# Shaping a minibinder for Nodulation protein S

The surface this binder covers on Nodulation protein S, from Bradyrhizobium diazoefficiens, is built mostly from helices and loops. It mixes aromatic side chains, which offer broad faces to pack against, with acidic and basic ones that can form salt bridges.

Target sequence: MTQDENHQLLERELAVDDPWRLDTSAFEQQRYAQMLRMSRRDGDAASALEVGCAAGAFTEMLAPLCERLTVVDVMPQAIERTRLRTGKWSHISWVTCDIQRFSTTEQFDLIVVAEVLYYLRDVVEMHAAIRNLVSMLAPDETLIFGSARDEICQRWGHAAGAETVIALFNESLSEIERRHCCTGSASEDCLIVRFLKPGGASAQSNAGH

Starting minibinder, 63 residues: ELSPFKKVMVAFREGKATFSMVDGELVLKTDDPEIQRLFEENKDELYEFLRRTGELYDFPVFR

Modelled complex:
Amino acid sequence: MTQDENHQLLERELAVDDPWRLDTSAFEQQRYAQMLRMSRRDGDAASALEVGCAAGAFTEMLAPLCERLTVVDVMPQAIERTRLRTGKWSHISWVTCDIQRFSTTEQFDLIVVAEVLYYLRDVVEMHAAIRNLVSMLAPDETLIFGSARDEICQRWGHAAGAETVIALFNESLSEIERRHCCTGSASEDCLIVRFLKPGGASAQSNAGH
Amino acid sequence: ELSPFKKVMVAFREGKATFSMVDGELVLKTDDPEIQRLFEENKDELYEFLRRTGELYDFPVFR
């Protein structure tokens, strides 16, 4: 059996029995369940962006909730694995790109970015990526952010993690909901946040009236 | 100085170490004994990181 055939066989097994995958760790199940719950809306998202697709498990959960889905990952292998896993859907656009360089004129009504931003070199780059993400989010729409905590990311040798990035997002977005997903393990600990982009309705100006 | 975790990951990124899955366990192969030792001491956290980011699923699987 070729590697492509073996990969496709694995994807079919996962898709048939349990979209949550019974052998997925309790932490991953908890994390994805919260991200999915926060992504649900009345009706499908017209155009969603997922930044970082990892093993494609969340992409598979998100795909049926969107009329269009764009998936961006810097790793060609992650894109290929996820594309094969979600092959029954035809509405997914795949982009192998660094999030710092990804640019589009499209405005998304849902952005999901999880376990990605701590890969950036420093907080300045994190802030720049955040501004880019916010610029691609339509007014009054939702961004879901997830990340391991600052302490964990710093132990991994990264500049910062969840708490730092949440503070940067809050400069431009409104935090609506925050969840803490953890187990007893020192490395299984993350924050997941739902953010709302303020609409064009006059929230900034209060003196001119 | 780089953390033990990051030293292992840098060796992997530079092609000086490789990962595989053998009998369901993460295995590192390298010519550098210090990197091998750091891997053994930090294996569980490396496994969780590679699993969470999705890279684990790209490694060769044996037995």

All structures and outcomes here are computed rather than measured, so real binding may differ. Each step mutates the best design so far, the incumbent, and is compared with it.

## Step 1: F49I + R52H

In the model, does F49I + R52H tighten or loosen the complex?

Prediction: It loosens it.

The binder's second helix trades an aromatic ring for a branched side chain, and a long cation for a shorter, mostly neutral ring. Neither design is placed reliably on the target, so contacts cannot explain the loss. The starting design stays.

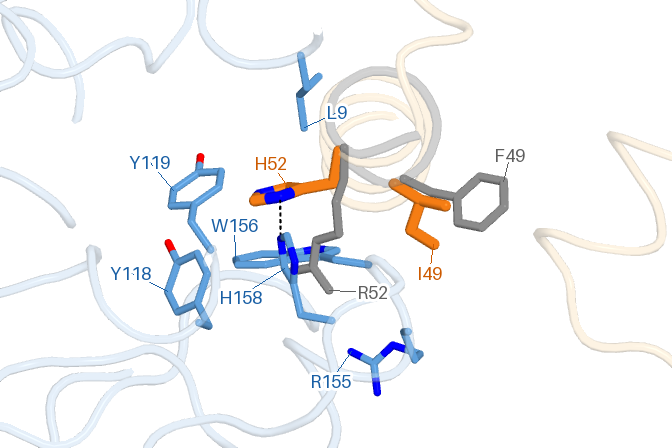
F49I + R52H near target Y118, Y119, W156 and H158, with the old binder laid onto the new pose (old side chains gray, new orange, target blue). In every panel, a dashed line is a polar contact in that particular model; the discussion ignores those that don't recur across predictions.

## Step 2: F49L + R51N

Is F49L + R51N tolerated without loss of affinity?

Prediction: No, computed affinity falls.

Leucine keeps binder position 49 hydrophobic but removes its ring, while asparagine takes a positive charge off the same helix. The binding pose remains uncertain, and both mutations are dropped.

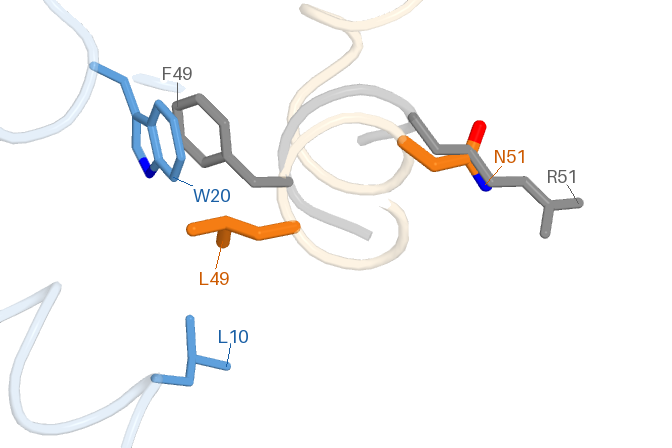
F49L + R51N near target L10 and W20, with the old binder laid onto the new pose.

## Step 3: R52K

Is the R52K variant a weaker or stronger partner for the target?

Prediction: Weaker, it appears.

Lysine keeps the charge at this second-helix position, suggesting that arginine's reach or forked, hydrogen-bonding tip matters. There is no dependable pose to confirm that, and R52 stays.

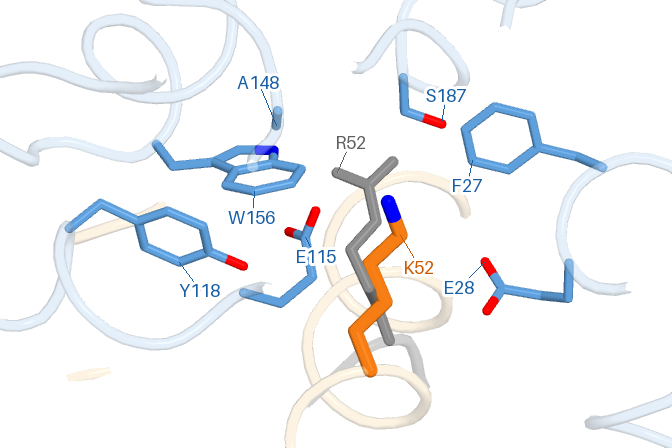
R52K among target residues including F27, E115, W156 and S187.

## Step 4: E45D + F49Y

Compared with the incumbent, does E45D + F49Y improve binding?

Prediction: Yes, modelled binding improves greatly.

The binder now settles into a defined pose. On its second helix, D45 lies against target R155 and W156, forming a salt bridge to R155 and hydrogen bonds to W156 and S187. Binder Y49 nestles among target Y119, W156 and H158, and hydrogen-bonds to H158.

The shorter acid may position its charge better, while tyrosine adds a hydroxyl without giving up the ring. The two mutations share the credit and enter the incumbent together.

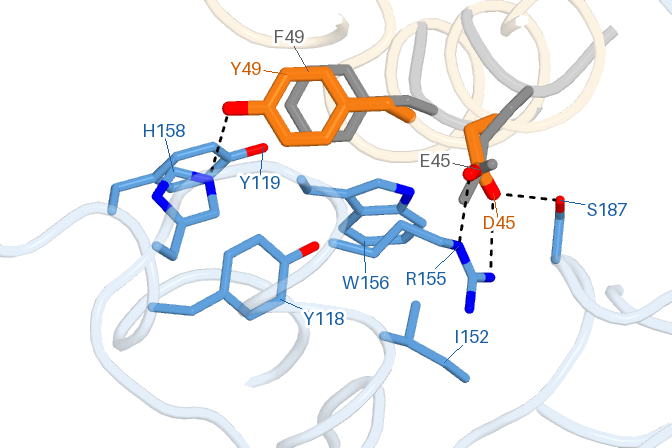
E45D + F49Y with target residues including Y119, R155, W156, H158 and S187.

## Step 5: F62Y

Relative to the incumbent, is F62Y a tighter or looser binder?

Prediction: Slightly tighter.

Neither ring makes a lasting target contact from the binder's tail loop in this comparison. Elsewhere, binder Y49 gains packing against target Y118, though the link to the new hydroxyl is unclear. F62Y is kept.

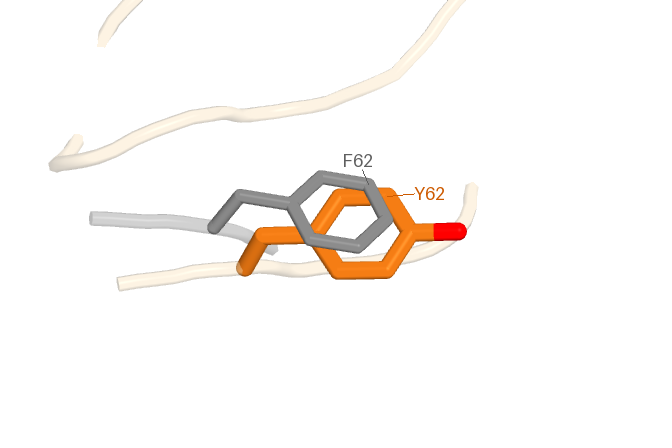
F62Y, with no target residue close enough to be drawn.

## Step 6: T53I + E55W

Would T53I + E55W compromise the binder's hold?

Prediction: Yes, the modelled hold weakens.

At the end of the second helix, binder T53 touches and hydrogen-bonds to target Y119. Isoleucine, lacking a hydroxyl, meets target Y118 instead. In the following loop, W55 retains the contact with target M75 and adds Y119.

Binder Y57 gains packing against target A54, but binder D45 loses its contact with the face of target W156 and its hydrogen bonds to S187. The added hydrophobic bulk may not repay the lost polar bonds. The pair is dropped.

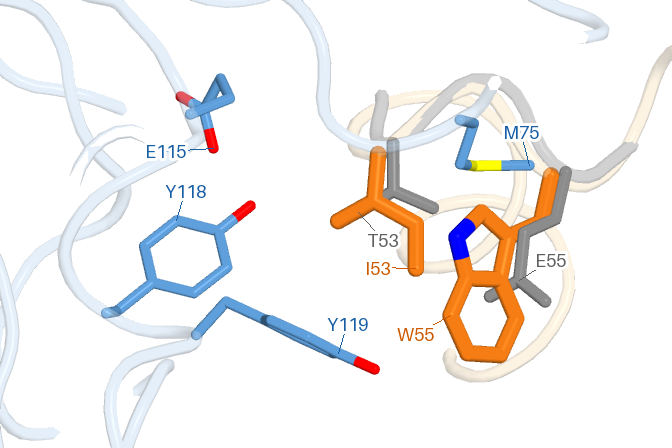
T53I + E55W beside target M75, E115, Y118 and Y119.

## Step 7: S3V

In the model, does S3V tighten or loosen the complex?

Prediction: It tightens it.

In the binder's opening loop, serine grazes target R155 and G157. Valine also brushes Q154 and W156, while binder Y49 loses its packing against target Y118. A little more nonpolar surface may suit this edge, though such light contacts explain little. S3V joins the incumbent.

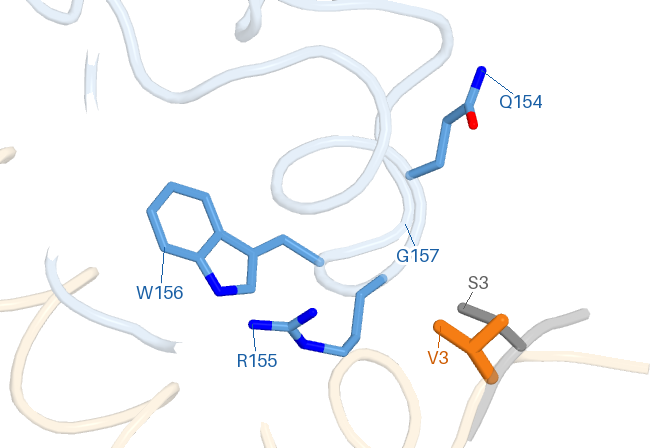
S3V beside target Q154, R155, W156 and G157.

## Step 8: E55R + Y57S

Is E55R + Y57S tolerated without loss of affinity?

Prediction: No, affinity is expected to drop.

In the tail loop, binder position 55 leaves target M75 to touch and hydrogen-bond to Y119. Binder Y57 rests against target W20, A55 and R81, whereas serine keeps only the W20 packing and hydrogen-bonds to R81. Binder R52 also loses contact with target W156.

Despite some new contacts from binder R51 and T53, removing the broad ring plausibly costs too much, although E55R could also be responsible. Neither is kept.

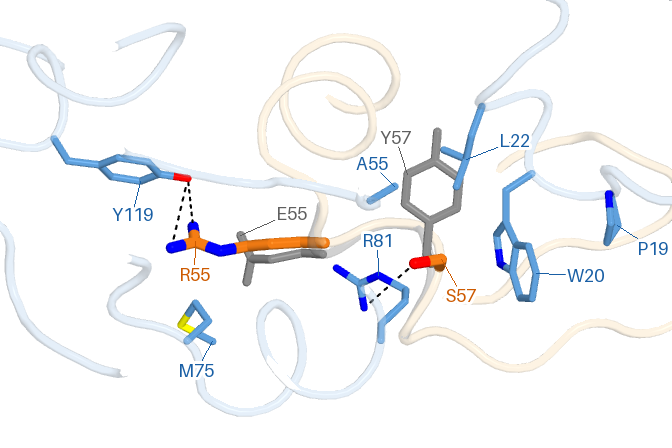
E55R + Y57S with target residues including W20, A55, M75, R81 and Y119.

## Step 9: M21I + F59L

Is M21I + F59L a weaker or stronger partner for the target?

Prediction: Stronger, it appears.

Binder position 21, in the first strand, and position 59, in the tail loop, make no persistent target contact before or after. Isoleucine generally suits strands and might steady the fold, but the contacts leave the gain unexplained. Both mutations carry forward.

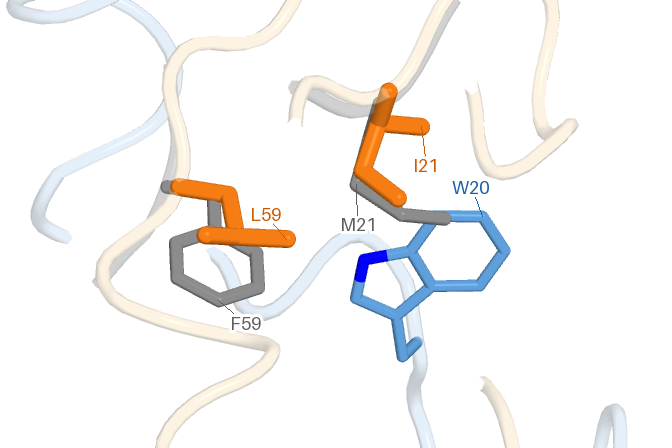
M21I + F59L, shown with target W20.

## Step 10: K6Q + Y47R

Does K6Q + Y47R improve on the incumbent's binding?

Prediction: No, computed binding is on a par.

On the first helix, binder K6 skims target W156 and G157, while glutamine sits against G157 and hydrogen-bonds to its backbone. On the second, position 47 swaps a faint contact with target W20 for one with L22. Binder L56 likewise moves from W20 to L22, so gains and losses may cancel. The incumbent stays.

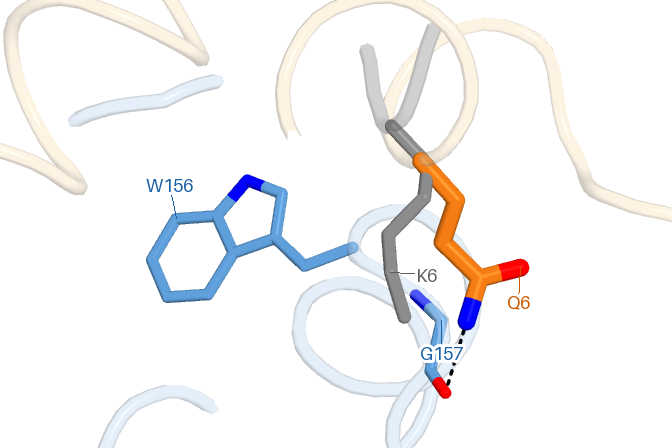
K6Q beside target W156 and G157.

## Step 11: K6Q

Is K6Q alone a tighter or looser binder than the incumbent?

Prediction: Neither; modelled affinity is about the same.

Glutamine again meets target G157, now without the hydrogen bond. Binder V22 gains contacts with target E5 and L9, while losses include the salt bridge from binder R51 to target E28. Together with step 10, this suggests that neither K6Q nor Y47R matters much. K6 is retained.

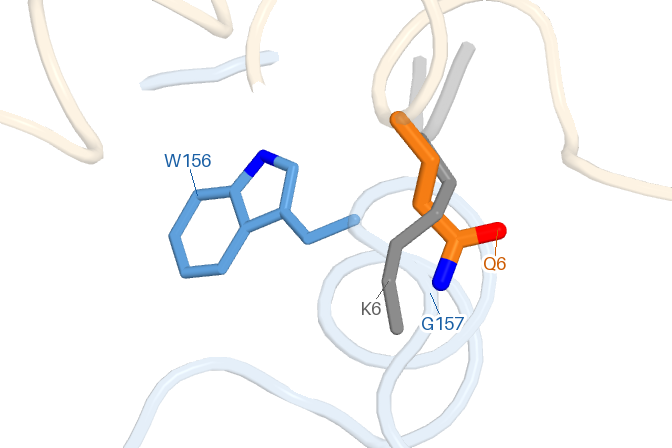
K6Q with target W156 and G157.

## Step 12: D58Q

Would D58Q compromise the binder's hold?

Prediction: Unlikely; the computed hold barely changes.

In the tail loop, binder D58 touches target Q77 and forms a salt bridge with R81. Neutral glutamine keeps only the Q77 contact. Meanwhile, binder R51 trades target E28 for hydrogen bonds to S25 and the R21 backbone. The bridge to R81 seems dispensable, perhaps because other bonds compensate, but D58Q is not adopted.

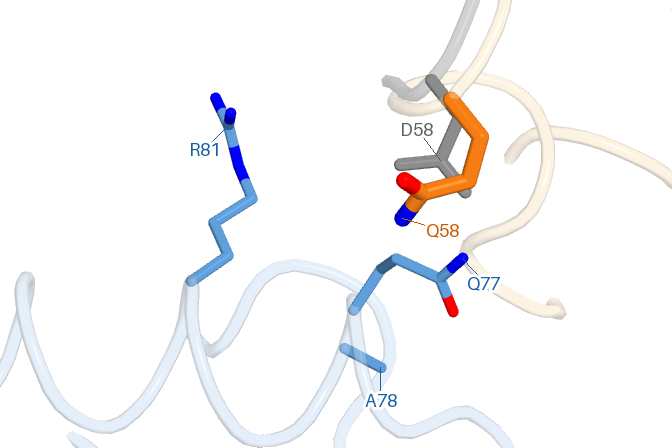
D58Q beside target Q77, A78 and R81.

## Step 13: F5T + E48R

In the model, does F5T + E48R tighten or loosen the complex?

Prediction: It probably loosens it.

On the second helix, binder E48 sits near the like charges of target E28 and E188, and arginine forms salt bridges with both. On the first helix, F5 leans on target W156, whereas threonine contacts R155 and hydrogen-bonds to its backbone.

The pose shifts, rearranging the bonds of binder D45 and removing its packing against W156. Disturbance there may outweigh the better charge match, though neither mutation is tested alone. Both are dropped.

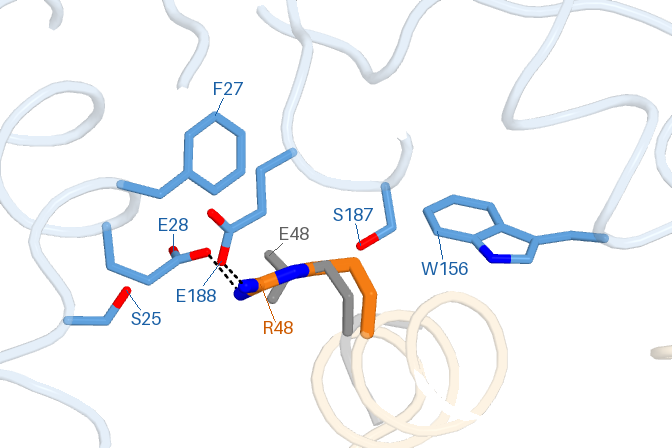
E48R among target S25, F27, E28, W156, S187 and E188.

## Step 14: D45V

Is D45V tolerated without loss of affinity?

Prediction: No, computed affinity falls sharply.

Binder D45 ties the second helix to target R155, W156 and S187. Valine's side chain can form neither a salt bridge nor hydrogen bonds, and the binder no longer finds a reliable pose. This single mutation points to the aspartate as an anchor, and D45 stays.

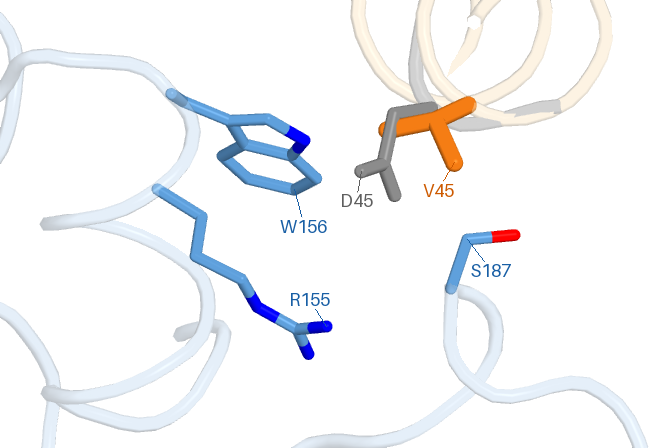
D45V beside target R155, W156 and S187.

## Step 15: Y47F + Y62N

Is Y47F + Y62N a weaker or stronger partner for the target?

Prediction: Apparently neither.

Without its hydroxyl, binder position 47 still only grazes target W20, and now R21 too. In the current incumbent, Y62 touches and hydrogen-bonds to target H7, contacts that asparagine loses. A new salt bridge from binder E25 to target R21 may offset the one lost between binder R51 and target E28. The incumbent stands.

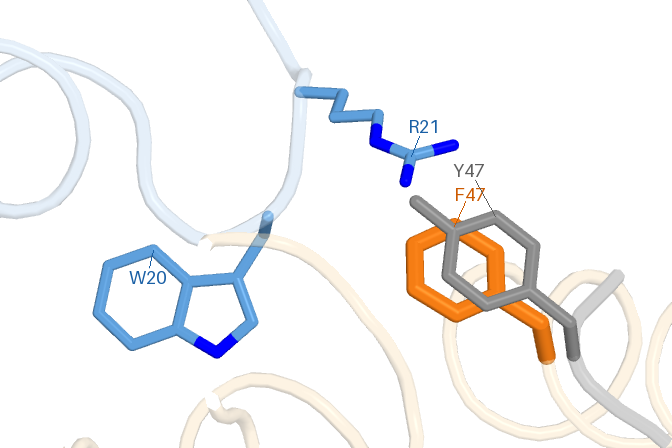
Y47F beside target W20 and R21.

## What the predictions favor

The best design of the series comes from step 9: ELVPFKKVMVAFREGKATFSIVDGELVLKTDDPEIQRLFEENKDDLYEYLRRTGELYDLPVYR

It carries S3V + M21I + E45D + F49Y + F59L + F62Y and is predicted to bind far better than the start, with moderate confidence in its interface.

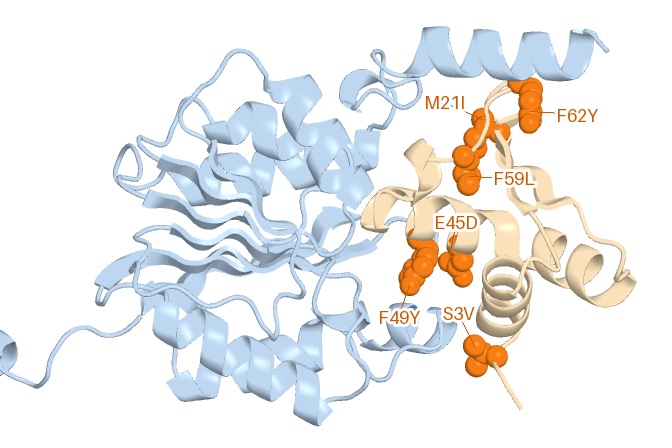
The whole final complex, with the target pale blue, the binder pale orange and side chains that differ from the start as orange spheres.

The predictions favor a binder anchored by its second helix. Position 45 calls for a short acid facing target R155, W156 and S187, paired with a hydrogen-bonding aromatic at 49 among target Y119, W156 and H158. Arginine is preferred at 52, where it bridges to target E115 and reaches the backbone of S187 and D189.

Around that core, the models favor binder F5 against target W156, a small polar T53 beside target Y119, and the ring of Y57 against target W20 and R81, although these are tested only in paired mutations. Valine is preferred to serine at binder position 3, while positions 6, 47, 58 and 62 appear more forgiving.

The changes to avoid, by these predictions, are a nonpolar side chain at 45 and a shorter one at 52. More tentatively, they include added hydrophobic bulk at 53 and 55, and loss of the rings at 5, 49 and 57.